Biochemist: A leucine on one of the target's helices lies where loops from both antibody chains meet. The target is a TusE/DsrC/DsvC family sulfur relay protein: MPTTTIAGRDIEVNDEGFLTDPAQWDEALGTELATLIGVEMTERHWEVVRFLRRDHAARGETPTLRRVSSEGGFPTKELFDLFPKKPAKKMSYVAGLPKPKGCV

The starting binder is an antibody Fv: VH: EVQLVQSGAEVKKPGASVKVSCKASGYTVTDHYMHWVRQAPGQGLEWIGYIFTKEGIITYRRKFQGRVTMTADTSTSTVYMELSSLRSEDTAVYYCARFKQLDNALVFDYWGQGTLVTVSS VL: DVQVTQSPSSLSASVGDRVTITCRSSQSAANLFGVNRLSWYLHKPGKAPQLLIYEASKRASGVPDRFSGSGSGTDFTLTISSLQPEDFATYYCQQMQIGSATFGQGTKVEIK

Structure prediction before any mutation:
Amino acid sequence: MPTTTIAGRDIEVNDEGFLTDPAQWDEALGTELATLIGVEMTERHWEVVRFLRRDHAARGETPTLRRVSSEGGFPTKELFDLFPKKPAKKMSYVAGLPKPKGCV
Amino acid sequence: EVQLVQSGAEVKKPGASVKVSCKASGYTVTDHYMHWVRQAPGQGLEWIGYIFTKEGIITYRRKFQGRVTMTADTSTSTVYMELSSLRSEDTAVYYCARFKQLDNALVFDYWGQGTLVTVSS
Amino acid sequence: DVQVTQSPSSLSASVGDRVTITCRSSQSAANLFGVNRLSWYLHKPGKAPQLLIYEASKRASGVPDRFSGSGSGTDFTLTISSLQPEDFATYYCQQMQIGSATFGQGTKVEIK
């Protein structure tokens, strides 16, 4: 699945549909990705996603659910409320970042 | 109660433009994508594009790129679709449809009544 | 571009008949989380389309039990277990993609 068109832009994705180039991402694309997986974005959702983007920019890795909770200050219960079922996978998807290591 | 009320039928000549309105009530229009879909006589439903005013997102099906413009007036809760350079094959009933993405439902839950646009030479 | 093809294009049936309509997509409707982004709509001339089924198999509010949906990935089926007079209409499947939506060409269900 080499490319898909979102908001008039050709976006590179892998076979699972994750962005392969995080530099193509902006918040408008984030909204489209959230819509596709049935997540209605709120300001609190954006606070989480922006933490993921900042942490990835600083460390070169997508933060795990544990790290988002401990270093981002988002209680794990809240992350499940915002991104039900598979929060680590969903929040990294919406943030246009690779899945965290060990995420299934 | 959610309602989508569209402007009335239009008769146009080839090469003209048409602007169809869709007035929303019963919800906050900026909280939902609004899609446009048409049906030509004897044909199926054809998706045109959408607008999400809250985020400034507008996307058109590639077939309509360059001929369609979607806008909104949030003060009147009205979304517009303008189609230019009309051809006879643009004769169709045009629908606005509200998109629901909550609870994993990716559906058009409310539709306008439709606007017949007739393009005749 | 995603193509969605319905079969048959039309059919004739009587009240009480079991009707089956299939929908095939060129691209899987399943998202990353296994949710099939495939819906079914009923459309009568002069009226707006009406949602019947979403997520391949879930009935929308107010839709009678005689309507059921099944399938996953690229192949989907709408079944009407006992056709009623109000069910003579055109039926569309519809797949949602990133930045687009695709309708099947429709299946017209006519009275025999």
């Amino acid at each position: 699945m080499p490319t898909t068109t979102i908001a008039g832009r050709d976006i590179e994705v892998n076979d699972e549909g994750f962005l392969t180039d995080p530099a193509q991402w902006d918040e408008a694309l984030g909204t489209e990705l959230a819509t596709l997986i049935g997540v209605e974005m709120t300001e609190r959702h954006w606070e989480v996603v922006r933490f993921l983007r900042r942490d990835h920019a600083a460390r070169g890795e997508t933060p795990t659910l544990r790290r988002v909770s401990s270093e981002g200050g988002f209680p794990t219960k809240e992350l499940f409320d915002l991104f039900p079922k598979k929060p680590a996978k969903k929040m990294s998807y919406v943030a246009g970042l690779p899945k965290p290591k060990g995420c299934v | 109660e959610v309602q989508l009320v569209q402007s009335g039928a239009e008769v146009k000549k080839p090469g003209a433009s048409v602007k169809v309105s869709c007035k929303a009530s019963g919800y906050t229009v900026t909280d939902h994508y609004m899609h446009w879909v048409r049906q030509a006589p004897g044909q199926g439903l054809e998706w045109i594009g959408y607008i999400f005013t809250k985020e400034g997102i507008i996307t058109y099906r590639r077939k309509f790129q360059g001929r369609v413009t979607m806008t909104a007036d949030t003060s009147t809760s009205t979304v517009y679709m303008e189609l230019s350079s009309l051809r006879s094959e643009d004769t169709a009933v045009y629908y606005c449809a509200r998109f629901k993405q909550l609870d994993n439902a990716l559906v058009f839950d409310y539709w306008g009544q439709g606007t017949l646009v007739t393009v005749s030479s | 571009d995603v193509q969605v093809t319905q079969s048959p294009s039309s059919l004739s049936a009587s009240v009480g008949d079991r009707v089956t309509i299939t929908c095939r997509s060129s691209q899987s409707a399943a998202n990353l989380f296994g949710v099939n982004r495939l819906s079914w709509y009923l459309h009568k001339p002069g009226k707006a389309p009406q949602l019947l089924i979403y997520e391949a198999s879930k009935r929308a509010s107010g839709v009678p039990d005689r309507f059921s949906g099944s399938g996953s990935g690229t192949d989907f089926t709408l079944t009407i277990s006992s056709l009623q007079p109000e069910d003579f209409a055109t039926y569309y499947c519809q797949q949602m993609q990133i930045g687009s939506a695709t309708f099947g060409q429709g299946t017209k269900v006519e009275i025999k």

Structural biologist: That leucine is Leu36, on the same helix as Glu32 and Thr35. I call binder residues heavy or light, numbered sequentially along each chain; all others are the target's. The structures are predictions, and every verdict on binding is computed from them rather than measured.

Biochemist: What happens with light Q97I?

Structural biologist: Light Gln97 only grazes target Leu36. The replacement is a large predicted loss, with no reliable pose to inspect. So faint a contact cannot explain that; perhaps the glutamine supports the shape of CDR-L3.

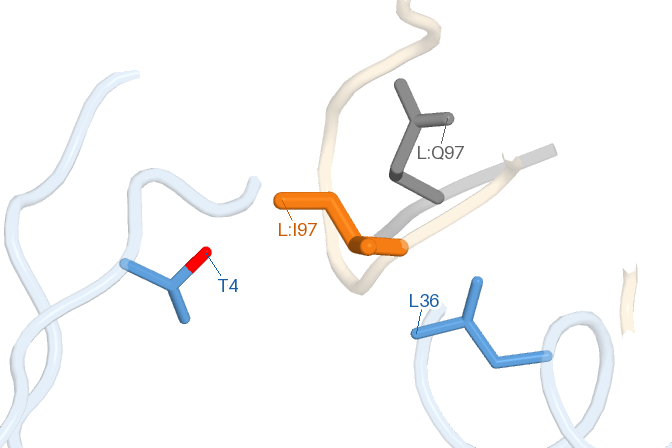
Light Q97I near target Thr4 and Leu36, with the old side chain gray, the new one orange and target residues blue. The close-ups each come from a single predicted structure, whose polar contacts are dashed; the text counts only contacts that most of the models share.

Biochemist: And heavy Y33L?

Structural biologist: Heavy Tyr33, in CDR-H1, hydrogen-bonds to target Glu32 and Thr35 and rests against the latter. Leucine is predicted to be harmful. This design's placement is uncertain, but a leucine side chain cannot form those bonds, which probably contributes.

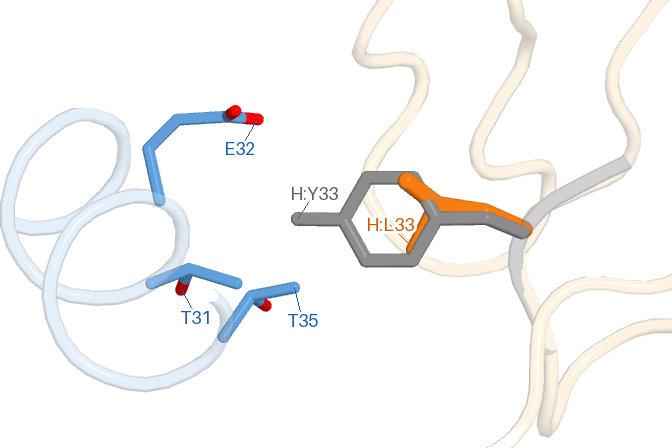
Heavy Y33L, laid onto the earlier design's pose, with target Thr31, Glu32 and Thr35.

Biochemist: What about light I98S?

Structural biologist: Light Ile98, in CDR-L3, lies against target Ile6 and Leu36. Serine is computed to be strongly unfavorable, so the start remains the incumbent, our best so far. No trustworthy complex emerges, but a small polar side chain presumably covers those hydrophobic residues poorly.

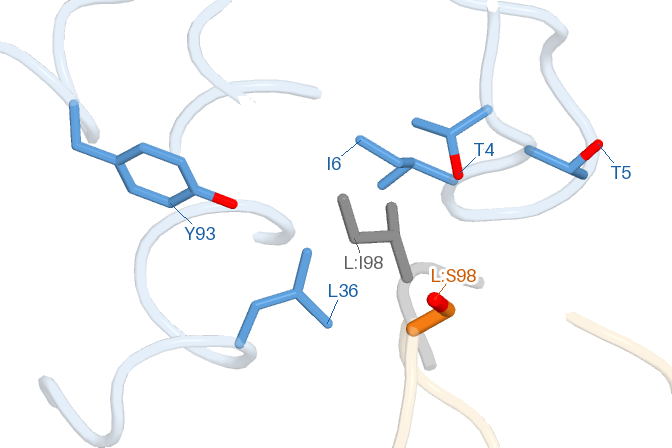
Light I98S with target Thr4, Ile6, Leu36 and Tyr93.

Biochemist: How do heavy Q101I and light L32P fare together?

Structural biologist: Heavy Gln101, in CDR-H3, touches target Thr35. Light Leu32, in CDR-L1, meets Glu16, Phe18 and Tyr93, and its backbone hydrogen-bonds to Lys89. The pair brings a large predicted gain and becomes the incumbent.

Heavy Ile101 adds target Glu40, while light Pro32 keeps the leucine's contacts and adds Gly17. Light Asn31 now bonds to the Leu36 backbone and touches Ile37, light Ile98 trades Ile6 for Leu33, and heavy Glu55 leaves Thr31. Proline may stiffen its loop in a suitable shape, but neither replacement can be credited alone.

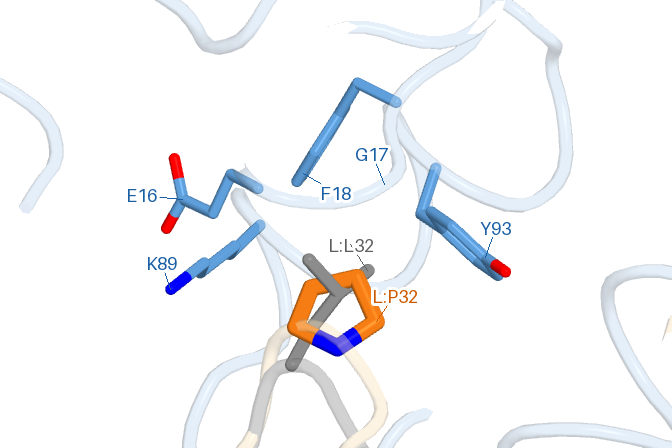
Light L32P with target Glu16, Gly17, Phe18, Lys89 and Tyr93.

Biochemist: What comes of adding heavy I57V and light G99L?

Structural biologist: In the incumbent, heavy Ile57 of CDR-H2 sits against target Thr31, and light Gly99 of CDR-L3 brushes Ile6. This design is predicted to be very harmful and is set aside. The valine contacts Glu32, the leucine meets Glu32 and Thr35, and light Asn31 loses its hold on Leu36 and Ile37. Bulk in place of glycine might displace the helix, though the two effects are inseparable here.

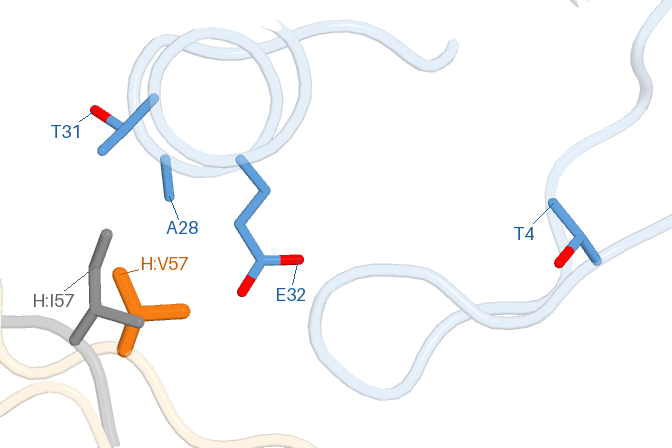
Heavy I57V with target Thr4, Ala28, Thr31 and Glu32.

Biochemist: And light R37L?

Structural biologist: Light Arg37, in CDR-L1, leans on target Leu36. Leucine is computed to be favorable and is carried forward. It keeps that contact, while light Ile98 regains Ile6 and light Asn31 slips off Ile37. An uncharged, hydrophobic neighbor probably suits the target's leucine better.

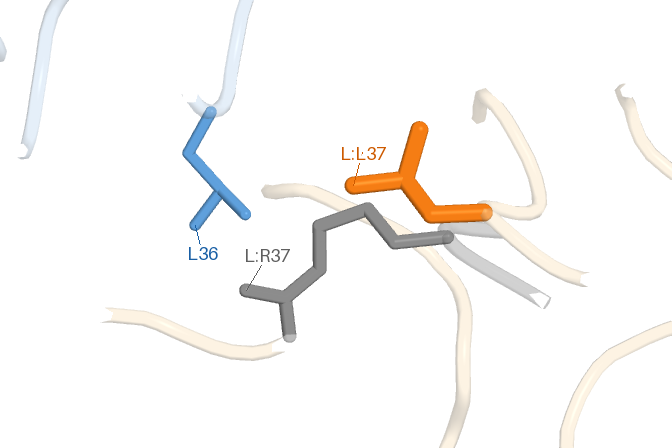
Light R37L beside target Leu36.

Biochemist: What does light F33E do?

Structural biologist: Light Phe33, in CDR-L1, nestles among target Ile37, Lys86, Lys89, Lys90 and Tyr93. The result is a predicted loss. Glutamate forms a salt bridge with Lys90 but gives up the rest. The lysines apparently offer more as a hydrocarbon surface for a ring than as charges to pair with.

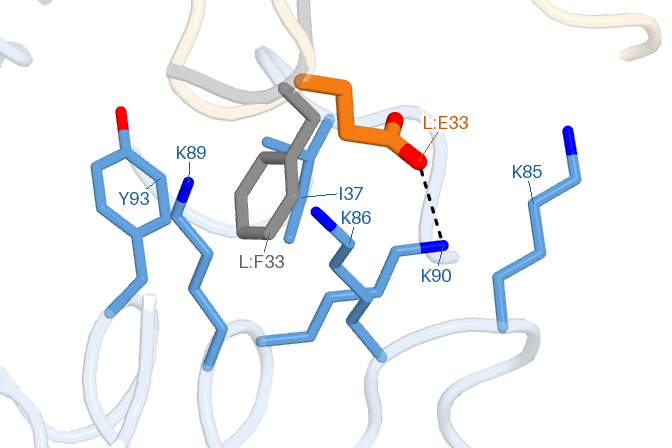
Light F33E with target Ile37, Lys86, Lys89, Lys90 and Tyr93.

Biochemist: How about heavy T53L?

Structural biologist: Heavy Thr53, in CDR-H2, has no consistent contact with the target. Leucine is predicted to be harmless but no improvement, so the incumbent stands. Heavy Ile101 picks up Thr35, yet the leucine itself finds no lasting partner, which is likely why little changes.

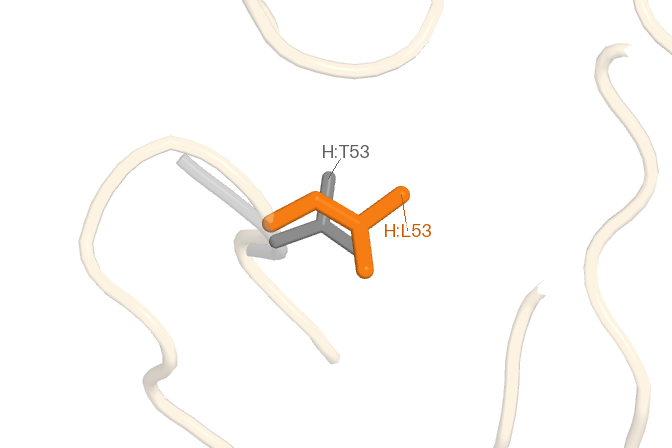
Heavy T53L, with no target residue near enough to draw.

Biochemist: And light F33P?

Structural biologist: This removes the same ring from target Ile37, Tyr93 and the lysines. It is computed to be highly unfavorable. Proline retains only Ile37 and Lys90, light Pro32 loses Glu16, and contacts near the target's N-terminus rearrange. As with glutamate, lost coverage is a likely cost, and consecutive prolines may also distort the loop.

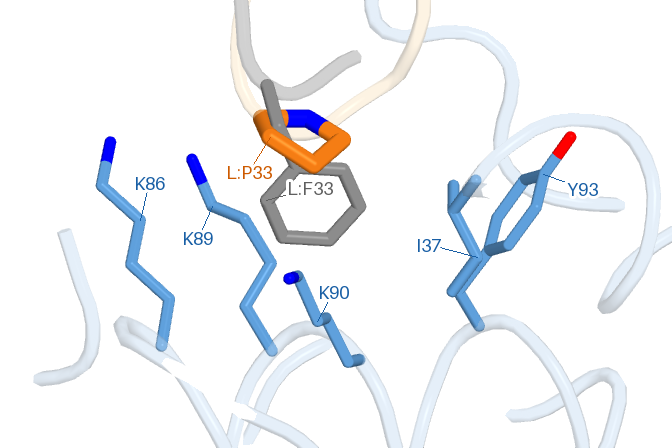
Light F33P with target Ile37, Lys86, Lys89, Lys90 and Tyr93.

Biochemist: What about heavy L106P with light N31H?

Structural biologist: Both positions address target Leu36: heavy Leu106, in CDR-H3, presses against it, and light Asn31 hydrogen-bonds to its backbone. Together the replacements are predicted to be harmful. Proline only skims Thr35 and Leu36, while histidine touches Leu36 and Ile37 without the bond. Heavy Tyr33 also loses its bond to Thr35, and heavy Arg62 its polar links to Thr5 and Asp10. Either replacement could be responsible.

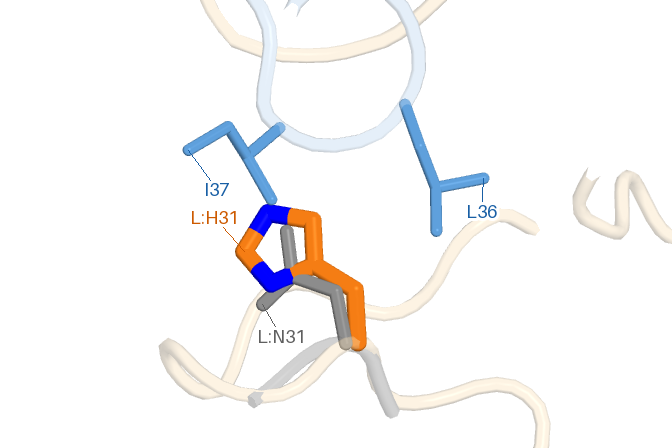
Light N31H with target Leu36 and Ile37.

Biochemist: How does heavy F99L fare?

Structural biologist: Heavy Phe99, in CDR-H3, hardly reaches target Thr35. Leucine gives a predicted gain and joins the incumbent. Its contact is just as marginal; elsewhere, heavy Ile101 gains Gly38 and heavy Tyr33 loses its bond to Thr35. These contacts do not explain the gain, though a smaller side chain might let the loop settle.

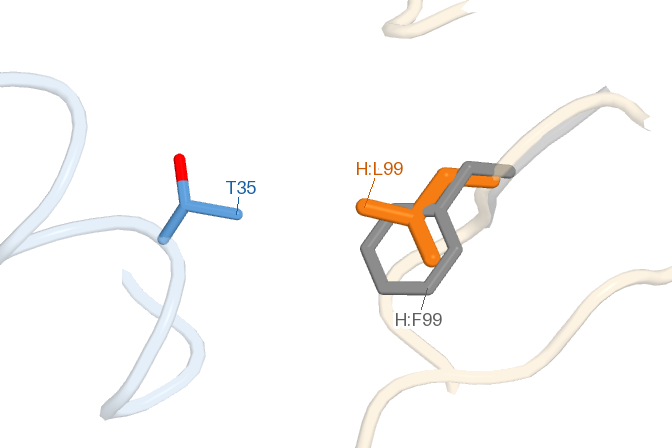
Heavy F99L near target Thr35.

Biochemist: And heavy Y33R?

Structural biologist: Heavy Tyr33 now hydrogen-bonds to target Glu32 and lies against both it and Thr35. Arginine is computed to be unfavorable. It touches and bonds to Thr35, but forms no salt bridge with Glu32 despite its charge. Taken with the earlier leucine, this suggests the site prefers a ring that positions a hydroxyl at Glu32.

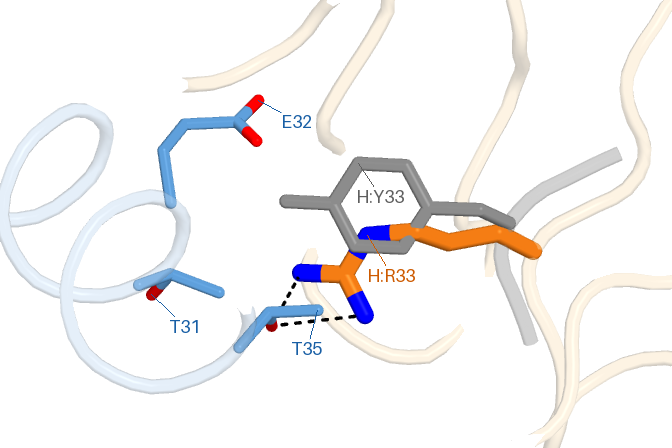
Heavy Y33R with target Thr31, Glu32 and Thr35.

Biochemist: What follows from heavy E55Q with light G99A?

Structural biologist: Heavy Glu55, in CDR-H2, rests on target Thr31, and light Gly99 skims Thr5 and Ile6. The pair is predicted to be neutral and is not kept. Glutamine adds a hydrogen bond to Thr31 and alanine settles against Ile6, while light Pro32 loses Gly17. The changes may be minor or may cancel; an added bond need not improve a design.

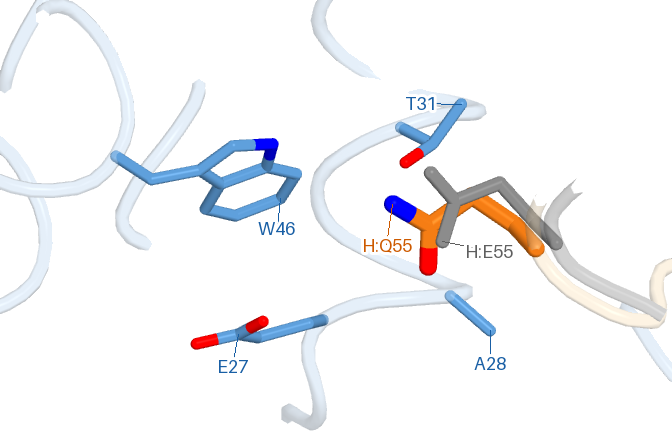
Heavy E55Q with target Glu27, Ala28, Thr31 and Trp46.

Biochemist: How about heavy I57T?

Structural biologist: Here heavy Ile57 spans target Ala28, Thr31 and Glu32. A predicted loss follows. Threonine scarcely reaches Ala28 and Glu32, and although heavy Glu55 gains a bond to Thr31, heavy Tyr33 loses its bond to Glu32. Isoleucine's longer nonpolar side chain probably fits this stretch of helix better.

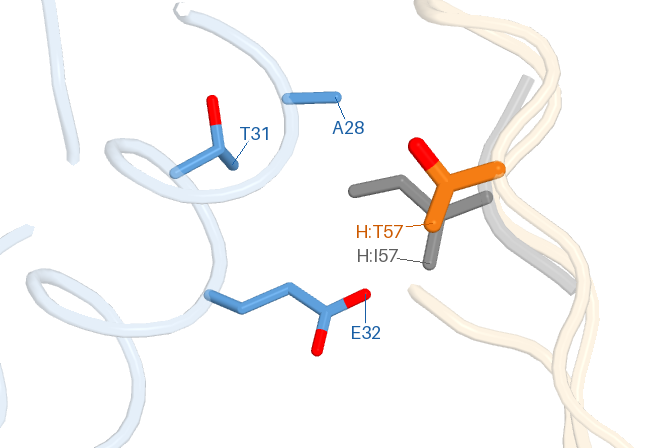
Heavy I57T with target Ala28, Thr31 and Glu32.

Biochemist: And heavy L106Y?

Structural biologist: Heavy Leu106 now covers target Thr35 and Leu36. Tyrosine is predicted to be harmful. It contacts Thr35 and Gly38 but leaves Leu36, and light Ile98 loses Glu32. The ring may be too large to sit where leucine does.

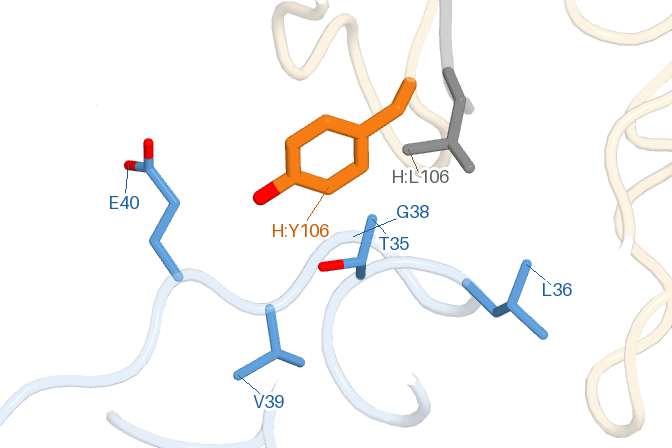
Heavy L106Y with target Thr35, Leu36, Gly38 and Glu40.

Biochemist: Which design is best overall?

Structural biologist: The one carrying heavy F99L and Q101I with light L32P and R37L, a large predicted gain over the start: VH: EVQLVQSGAEVKKPGASVKVSCKASGYTVTDHYMHWVRQAPGQGLEWIGYIFTKEGIITYRRKFQGRVTMTADTSTSTVYMELSSLRSEDTAVYYCARLKILDNALVFDYWGQGTLVTVSS VL: DVQVTQSPSSLSASVGDRVTITCRSSQSAANPFGVNLLSWYLHKPGKAPQLLIYEASKRASGVPDRFSGSGSGTDFTLTISSLQPEDFATYYCQQMQIGSATFGQGTKVEIK

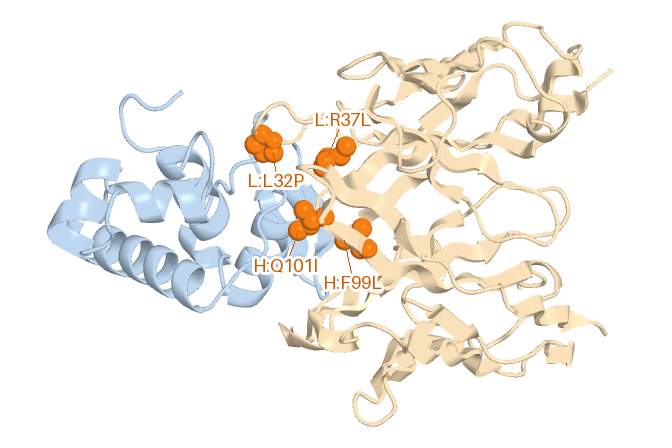
The whole final complex, with the target pale blue, the binder pale orange and side chains that differ from the start as orange spheres.

Biochemist: So what does this target want from a binder?

Structural biologist: The predictions favor aliphatic side chains around target Leu36, supplied by light Leu37, light Ile98 and heavy Leu106, with light Asn31 bonding to its backbone. Along the same helix, they favor tyrosine hydroxyls at Glu32, from heavy Tyr33 and the unvaried heavy Tyr50, with heavy Ile57 alongside.

At the patch formed by target Ile37, Tyr93 and the lysines, they favor the aromatic light Phe33. Light Pro32 and heavy Ile101 are supported only as a pair. Light Gln97 and heavy Leu99 are preferred despite making little contact.

They argue against small polar residues at the hydrophobic contacts, against exchanging heavy Tyr33 or light Phe33 for a seemingly complementary charge, and against proline at light 33 or tyrosine at heavy 106. Bulk at light 99 and proline at heavy 106 are also suspect, though each appears only alongside another replacement.